Mutating a minibinder against a DUF2948 domain-containing protein

The target was a DUF2948 domain-containing protein from Oceanibaculum, and the sequence used may represent a single domain. Its site lay mostly on strands and their adjoining loops, where nonpolar patches alternated with charged side chains. All structures and binding effects described here were predicted by computation, and none was measured in an experiment.

Target sequence: MTDFRPLKLRGEDAEDMVVIAACLQDAVVPVEDIVFRPGSEHAPGEFVMVAQRFRWEMLGPDEKPVEGDRYERVLCGVTFPGVHRVRLSDIDRRWDRDELLNLLTLVATEEQGAARIDLVFAGNKAIRLEVARPACALEDYGQPWPTIFRPRHPVAG

Starting minibinder, 86 residues: QRKTALKAKFVEEKLKEMKFDSEQDFQELTEKTVEKLMKRILKRAKKPLKKSGKKLSDDDKEKMMEEVEEQLGKFFMDILKDPNDQ

Folding the sequences together gives this model.
Amino acid sequence: MTDFRPLKLRGEDAEDMVVIAACLQDAVVPVEDIVFRPGSEHAPGEFVMVAQRFRWEMLGPDEKPVEGDRYERVLCGVTFPGVHRVRLSDIDRRWDRDELLNLLTLVATEEQGAARIDLVFAGNKAIRLEVARPACALEDYGQPWPTIFRPRHPVAG
Amino acid sequence: QRKTALKAKFVEEKLKEMKFDSEQDFQELTEKTVEKLMKRILKRAKKPLKKSGKKLSDDDKEKMMEEVEEQLGKFFMDILKDPNDQ
Repeated sequence: MTDFRPLKLRGEDAEDMVVIAACLQDAVVPVEDIVFRPGSEHAPGEFVMVAQRFRWEMLGPDEKPVEGDRYERVLCGVTFPGVHRVRLSDIDRRWDRDELLNLLTLVATEEQGAARIDLVFAGNKAIRLEVARPACALEDYGQPWPTIFRPRHPVAG
Repeated sequence: QRKTALKAKFVEEKLKEMKFDSEQDFQELTEKTVEKLMKRILKRAKKPLKKSGKKLSDDDKEKMMEEVEEQLGKFFMDILKDPNDQ
């Protein structure tokens, strides 16, 4: 019997962001599934993505996925509140609407009353969220599906 | 030695070399854009179910898609709510 336990996580500081980053490692994020709700008079903006999350939590603590083996992905809503600015780092300006991004990690940084969350993707792409404080909510939706583990092809360099 | 801590330090150093000089507004989340977004996401979610369809009845697949649609719809509706609407 399949025993799926969907994740529902809330991170409220930089230390919590480390856990969120681990859960989102190698998530596939279609550019079209990234949206921003701009702030209003009453609330700051929210940055939102719907990711296809690799279910790392089903592996043992030191277990690594094996190329060619079957694992699982699941649909995941990811929300970053308190976002007042979104900046991009894109060496070749290839943020096509049809592009699928591979999320490597996220890094929360706090400095002198300011904070940011950097979403780091494969291909030297990153999104910087300027935020009031590091925070993130993550929730799985639906049922997981099988996926075959394939390491990405190396980038020249 | 902690792999996660070393990886985070390495990424932070790489981030210092990147330039965040572009501002791009991603698509705004509205009731209209949610509709288009939901259609795309649900279409993509249906593909894995078709691949494993030998083991799932059509009724089971329909129930799984209804579950995703309901959960994801609630997710976006909660985001669209003004905090002062409550």

The binder's first helix lay against target Thr105, Val107 and Val120. A long connecting segment, including a short strand, made backbone hydrogen bonds with target Leu88 and Phe36. The second helix passed target Glu32 and Asp33, and the third covered target Val48, Val50 and Tyr141. Each candidate was made by mutating the current lead, the best binder so far, and was compared with it.

The first candidate combined F20R and E28D in the connecting segment. Binder Phe20 had rested against target Arg87, Ser89, Ala126 and Arg128, and binder Glu28 against target Pro38. The pair ranked far lower, and no reliable binding arrangement emerged. A positive charge between target arginines may have been unfavorable, although neither mutation was tested alone.

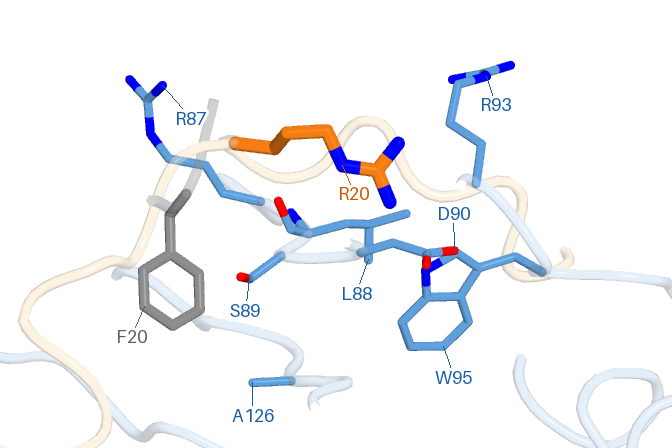
F20R is overlaid on the lead's pose near target Arg87, Ser89 and Ala126, with the old side chain gray, the new one orange and target residues blue. Here and below, any dashes link polar atoms that lie close in one sampled model; the description keeps to bonds found in a majority of the models.

Next came K7T and F20W. Binder Lys7, in the first helix, had only grazed target Gln25 and Leu104, while binder Phe20 lay by the target arginines. These mutations were expected to hurt. Thr7 made no lasting contact, and Trp20 kept the old ring's partners while adding target Leu88 and Ile127. The backbone bond to target Leu88 passed from binder Ser22 to Asp21, suggesting that the larger ring displaced the neighboring strand.

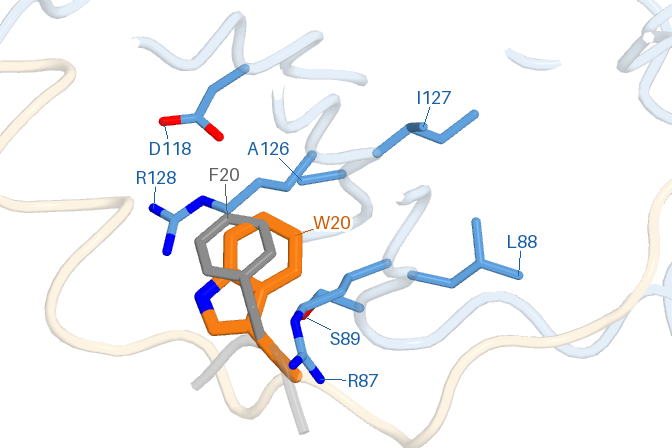
F20W is shown among target Arg87, Leu88, Ile127 and Arg128.

F20D was then paired with Q24V, replacing the same ring along with binder Gln24, a strand residue that touched target Leu88. This candidate ranked far lower and could not be placed on the target with confidence. Lost aromatic packing was a plausible contributor, but the strand mutation might also have mattered.

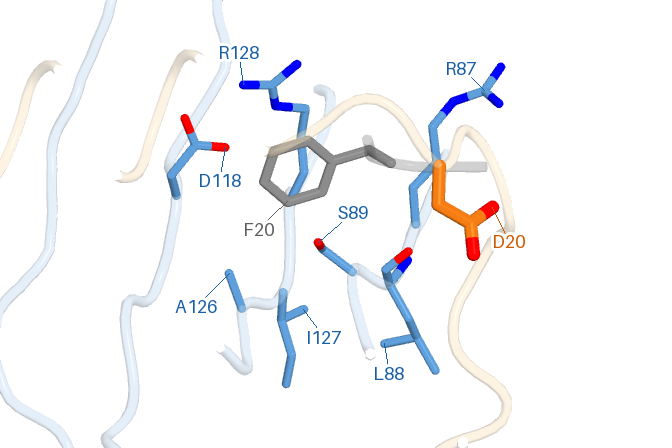
F20D is overlaid on the lead's pose beside target Arg87, Ala126 and Arg128.

K19A and E28I altered two binder loop residues: Lys19 had brushed target Leu88 and Ser89, and Glu28 had leaned on target Pro38. The candidate ranked higher and became the current lead. Ala19 made a backbone hydrogen bond to target Ser89, and Ile28 touched target Phe36 as well as Pro38. A branched hydrocarbon probably suited these nonpolar rings better than a carboxylate, though either mutation could have supplied the gain. Both were carried forward.

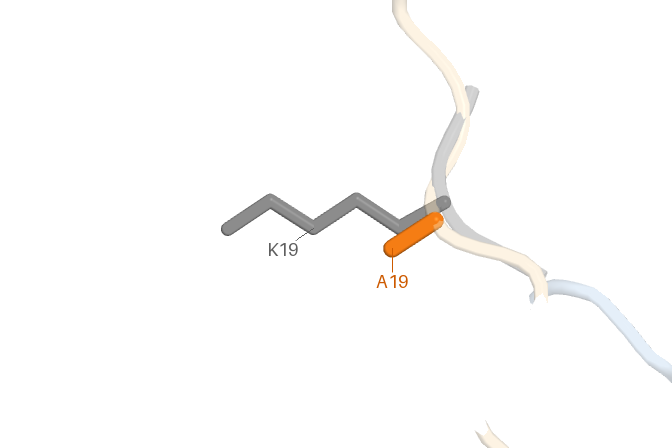
K19A is shown with no target residue near enough to be drawn.

On this background, R2D accompanied F20D. Binder Arg2, in the first helix, had no regular partner, whereas binder Phe20 contacted target Arg87, Leu88, Ser89, Ala126 and Arg128. The combination was expected to hurt greatly. Asp20 formed salt bridges with target Arg85 and Arg87, but the binder shifted and lost contacts with target Asn124 and Val107. In this setting, charge pairing apparently did not make up for the lost packing.

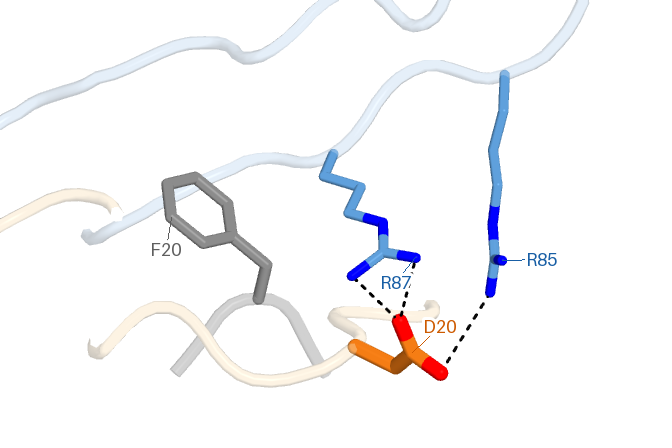
F20D appears with target Arg85 and Arg87, with the earlier binder overlaid on the new pose.

Another candidate carried L37R and F75I. Binder Leu37, in the second helix, had touched target Asp33 and Val35, and binder Phe75, in the third, had covered target Val48, Gly77, Thr79 and Tyr141. It ranked far below the current lead, with no dependable model of the complex. Isoleucine may have been unable to fill the ring's space, or arginine may have fitted poorly beside the target valine.

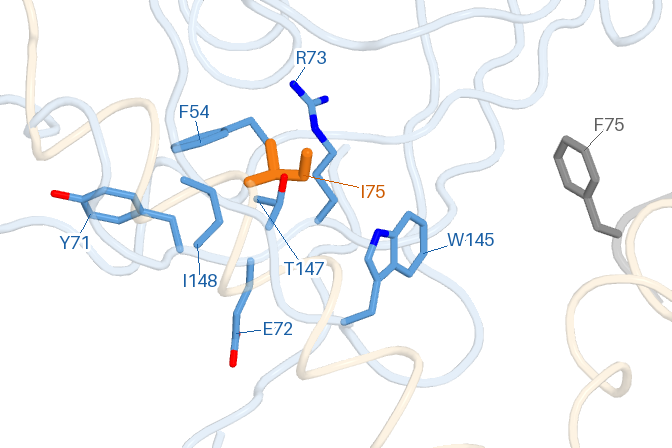
F75I is overlaid on the lead's pose, with target Phe54, Tyr71 and Trp145 among the residues drawn.

F26Q and F75P replaced that same third-helix ring and binder Phe26, a loop residue nestled among target Ile34, Phe47, Val86, Leu88 and Ile127. A far lower ranking followed, and the binder's position became uncertain. Glutamine brought a polar amide to a hydrophobic pocket, and proline tends to break helices, so either could have been responsible.

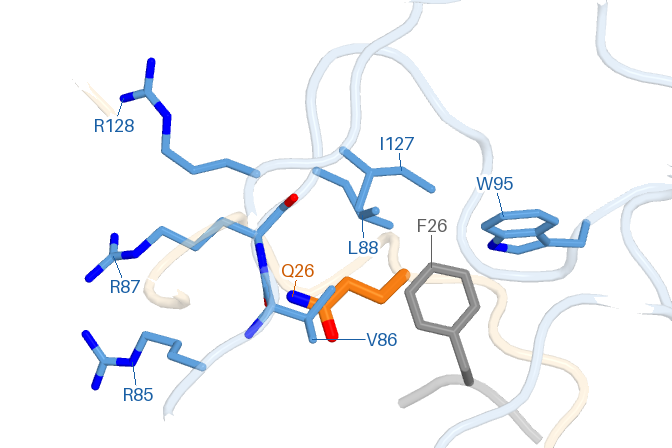
F26Q is overlaid on the lead's pose near target Val86, Leu88 and Ile127.

Q24N came with Q71H. Binder Gln24 had touched target Leu88, while binder Gln71, in the third helix, lay against target Tyr141 and hydrogen-bonded to the backbone of Gly142. Together they were expected to hurt. Asn24 gained packing and a backbone bond with target Val86, which binder Phe26 no longer touched. His71 stayed on target Tyr141 without the hydrogen bond, perhaps because its ring could not reach as the flexible amide had.

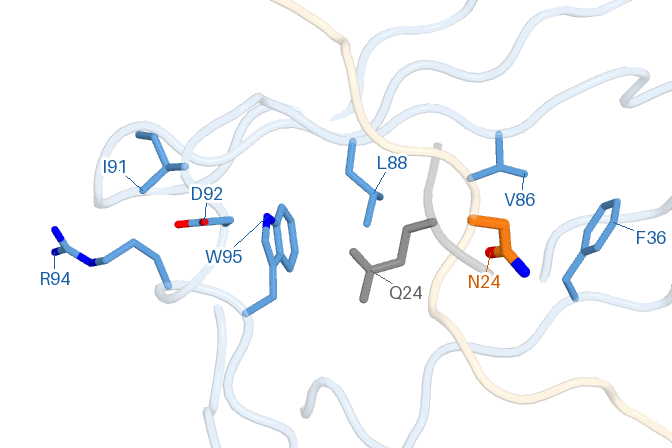
Q24N is shown with target Phe36, Val86 and Leu88.

F26L and L37Q changed the binder's ring in the hydrophobic pocket and its leucine beside target Asp33 and Val35. The ranking was essentially unchanged, and the current lead was kept. Leu26 touched target Phe36 and Val86, while Gln37 retained target Val35 and hydrogen-bonded to the backbone of Glu32. The neighboring strand also rearranged its contacts. Leucine may have preserved enough nonpolar character for the gains and losses to balance.

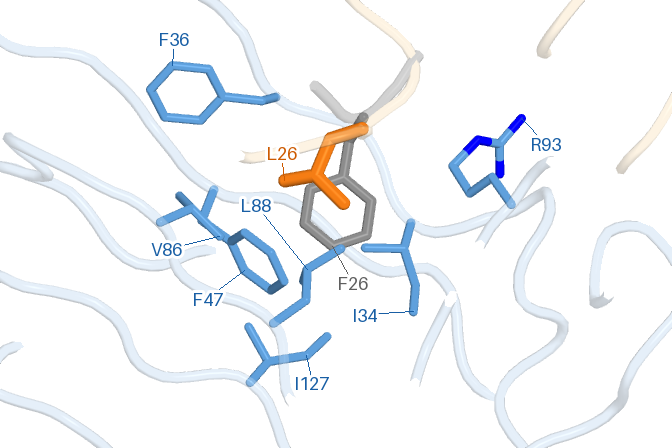
F26L is shown among target Ile34, Phe36, Phe47 and Val86.

R2V and M18Q replaced the binder's unengaged Arg2 and its loop residue Met18, which had lain against target Asn124 and Ala126. This candidate ranked lower. Val2 found no steady partner, Gln18 touched target Ser89 instead, and binder Lys14 lost its hydrogen bond to target Asn124. Methionine's nonpolar chain may have helped seat the end of the first helix.

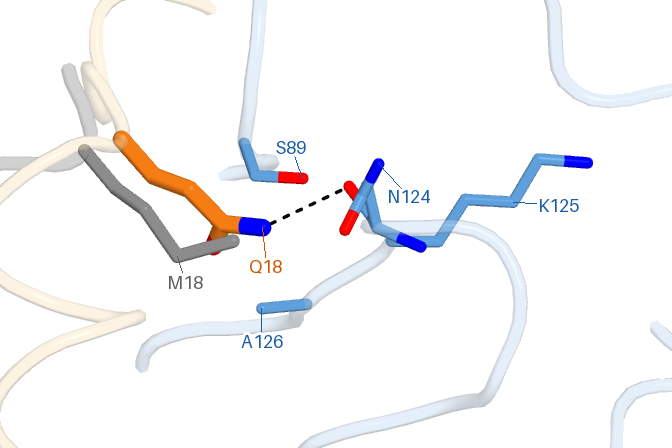
M18Q appears beside target Ser89, Asn124 and Ala126.

M18N and Q24Y revisited that methionine and the binder glutamine next to target Leu88. The pair was expected to hurt. Tyr24 reached target Ile34, Phe47, Val86 and Leu88 and added hydrogen bonds to the target backbone, so its contacts offered no clear explanation. Asn18, like Gln18, traded target Asn124 and Ala126 for Ser89, consistent with a polar amide being a poor substitute there.

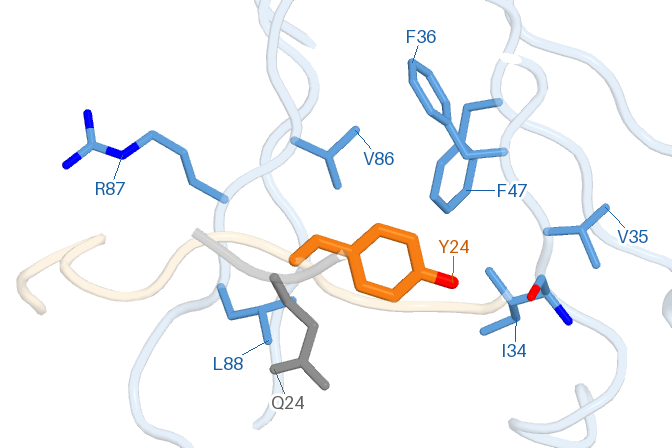
Q24Y is shown with target Ile34, Phe47, Val86 and Leu88.

I41R was combined with Q71F. Binder Ile41, in the second helix, had contacted target Asp33, Val50 and Leu75, and binder Gln71 had engaged target Tyr141 and Gly142. The result ranked far lower and gave no trustworthy placement. Likely costs included burying a charge against aliphatic residues and removing the amide that bonded to the target backbone.

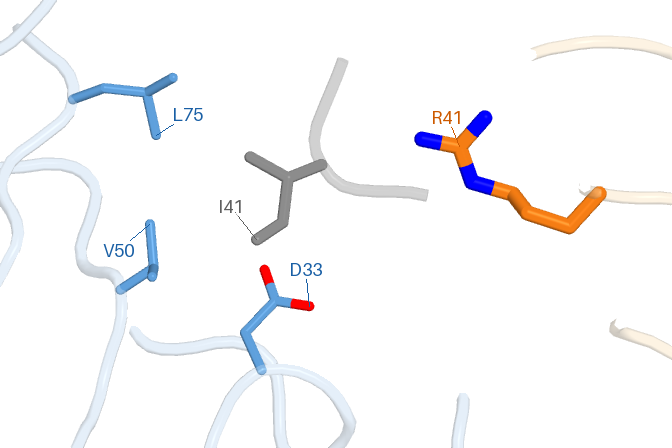
I41R is overlaid on the lead's pose beside target Asp33, Val50 and Leu75.

R40I and L80Y followed. Binder Arg40, in the second helix, had held target Glu32 through packing, a salt bridge and a hydrogen bond to its backbone. Binder Leu80, in the third, had scarcely reached target Arg37. The mutations were expected to hurt substantially, and the bound geometry was unresolved. Isoleucine could reproduce neither of arginine's polar interactions, which may explain the drop.

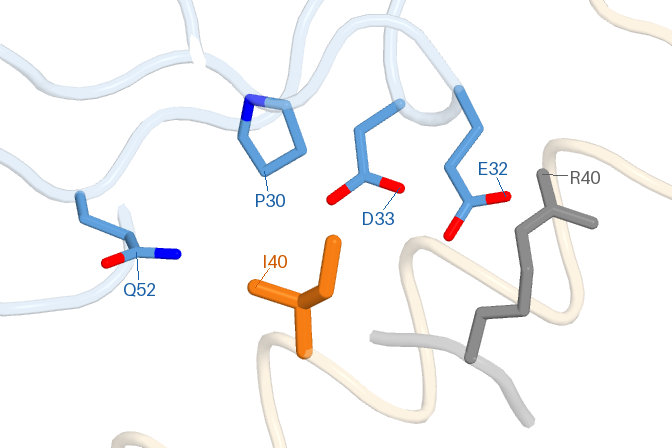
R40I is overlaid on the lead's pose near target Pro30, Glu32, Asp33 and Gln52.

R40V and L80F changed the same binder positions, facing target Glu32 and Arg37. This pair also ranked far lower, again without a credible complex. Loss of the salt bridge remained a reasonable explanation, but both candidates had also put an aromatic ring at binder position 80.

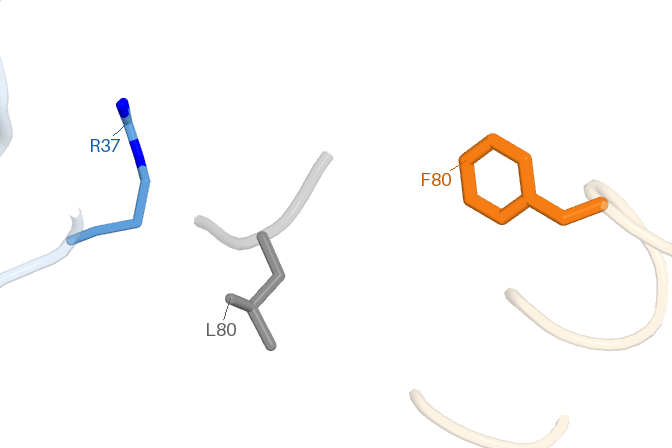
L80F is overlaid on the lead's pose next to target Arg37.

R40Y was tried with P83Y, replacing the partner of target Glu32 and a binder loop proline that had no persistent contact in the current lead. The candidate ranked far lower, and its placement was unreliable. Because binder Leu80 was intact this time, removal of Arg40 became the likeliest common cause, although it was never isolated.

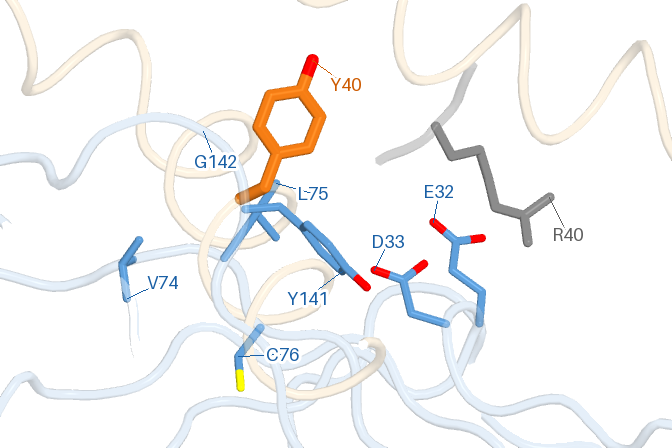
R40Y is overlaid on the lead's pose with target Glu32, Asp33, Leu75 and Tyr141.

A45M and V68L enlarged side chains in the second and third helices. Binder Ala45 had only skimmed target Leu75, and binder Val68 had rested on target Tyr141 and Gly142. The pair was expected to help, and both mutations entered the current lead. Met45 reached target Leu75 and Trp145, while Leu68 kept the valine's partners. Binder Lys51 gained contact with target Pro146, and binder Ser52 bonded to the backbone of target Pro144. Target Leu75 also exchanged binder Ile41 for Leu72. Together, the longer side chains probably filled spare room along this nonpolar surface.

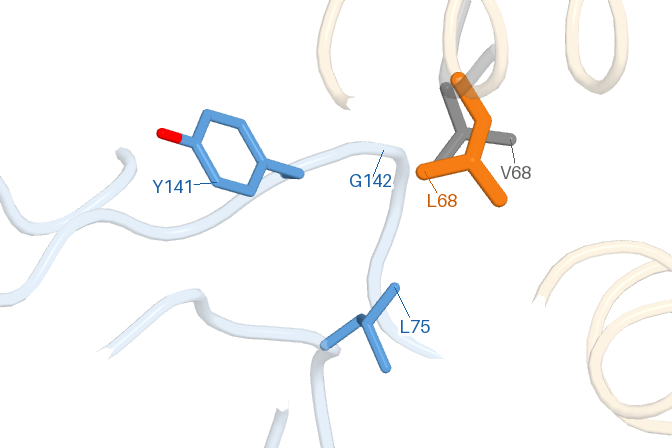
V68L is shown with target Leu75, Tyr141 and Gly142.

F20D was then combined with S22K. Binder Phe20 still lay by target Arg87, Ala126 and Arg128, and binder Ser22, in the strand, shared a backbone bond with target Leu88. The candidate ranked about level with the current lead and was not adopted. Asp20 merely grazed target Arg87, Lys22 brushed target Val86, Arg87 and Leu88, and the first helix lost packing. New contacts, including binder Met18 with target Arg128, may have compensated, but they did not clearly explain why aspartate was tolerated here. The need for the ring apparently depended on the surrounding sequence.

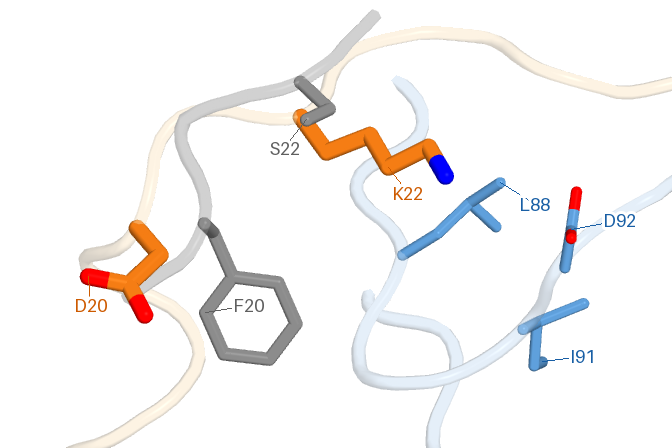
F20D and S22K appear with target Leu88, Ile91 and Asp92, with the earlier binder overlaid on the new pose.

The best design overall carried K19A, E28I, A45M and V68L. It ranked far higher than the starting binder, and its interface was predicted with confidence.

Final sequence: QRKTALKAKFVEEKLKEMAFDSEQDFQILTEKTVEKLMKRILKRMKKPLKKSGKKLSDDDKEKMMEELEEQLGKFFMDILKDPNDQ

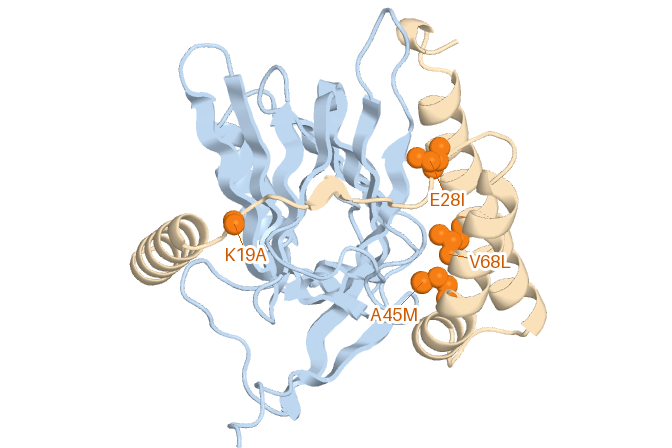
The whole final complex is shown with the target pale blue, the binder pale orange and the side chains that differ from the start as orange spheres.

Since mutations always came in pairs, preferences at single positions remained inferences. In the binder's connecting segment, the predictions favored backbone pairing with target Leu88 and Phe36, supported by nonpolar side chains: Met18 by target Ala126, Phe20 by the target arginines, Phe26 in the hydrophobic pocket, and Ile28 on target Phe36 and Pro38, accompanied by a small binder Ala19. Leucine at binder position 26 was tolerated alongside Gln37. On the binder's helices, they favored positively charged Arg40 facing target Glu32 and Asp33, aliphatic Ile41 on target Val50, the longer Met45 and Leu68 toward target Leu75, Trp145 and Tyr141, the Gln71 amide at target Gly142, and aromatic Phe75 over target Gly77.

The predictions weighed against candidates that removed binder Arg40, put arginine at positions 37 or 41, replaced Phe75, or introduced polar amides at 18 or 26. Charge or extra bulk at binder position 20 was usually disfavored and at best neutral, and added contacts alone did not ensure a higher ranking.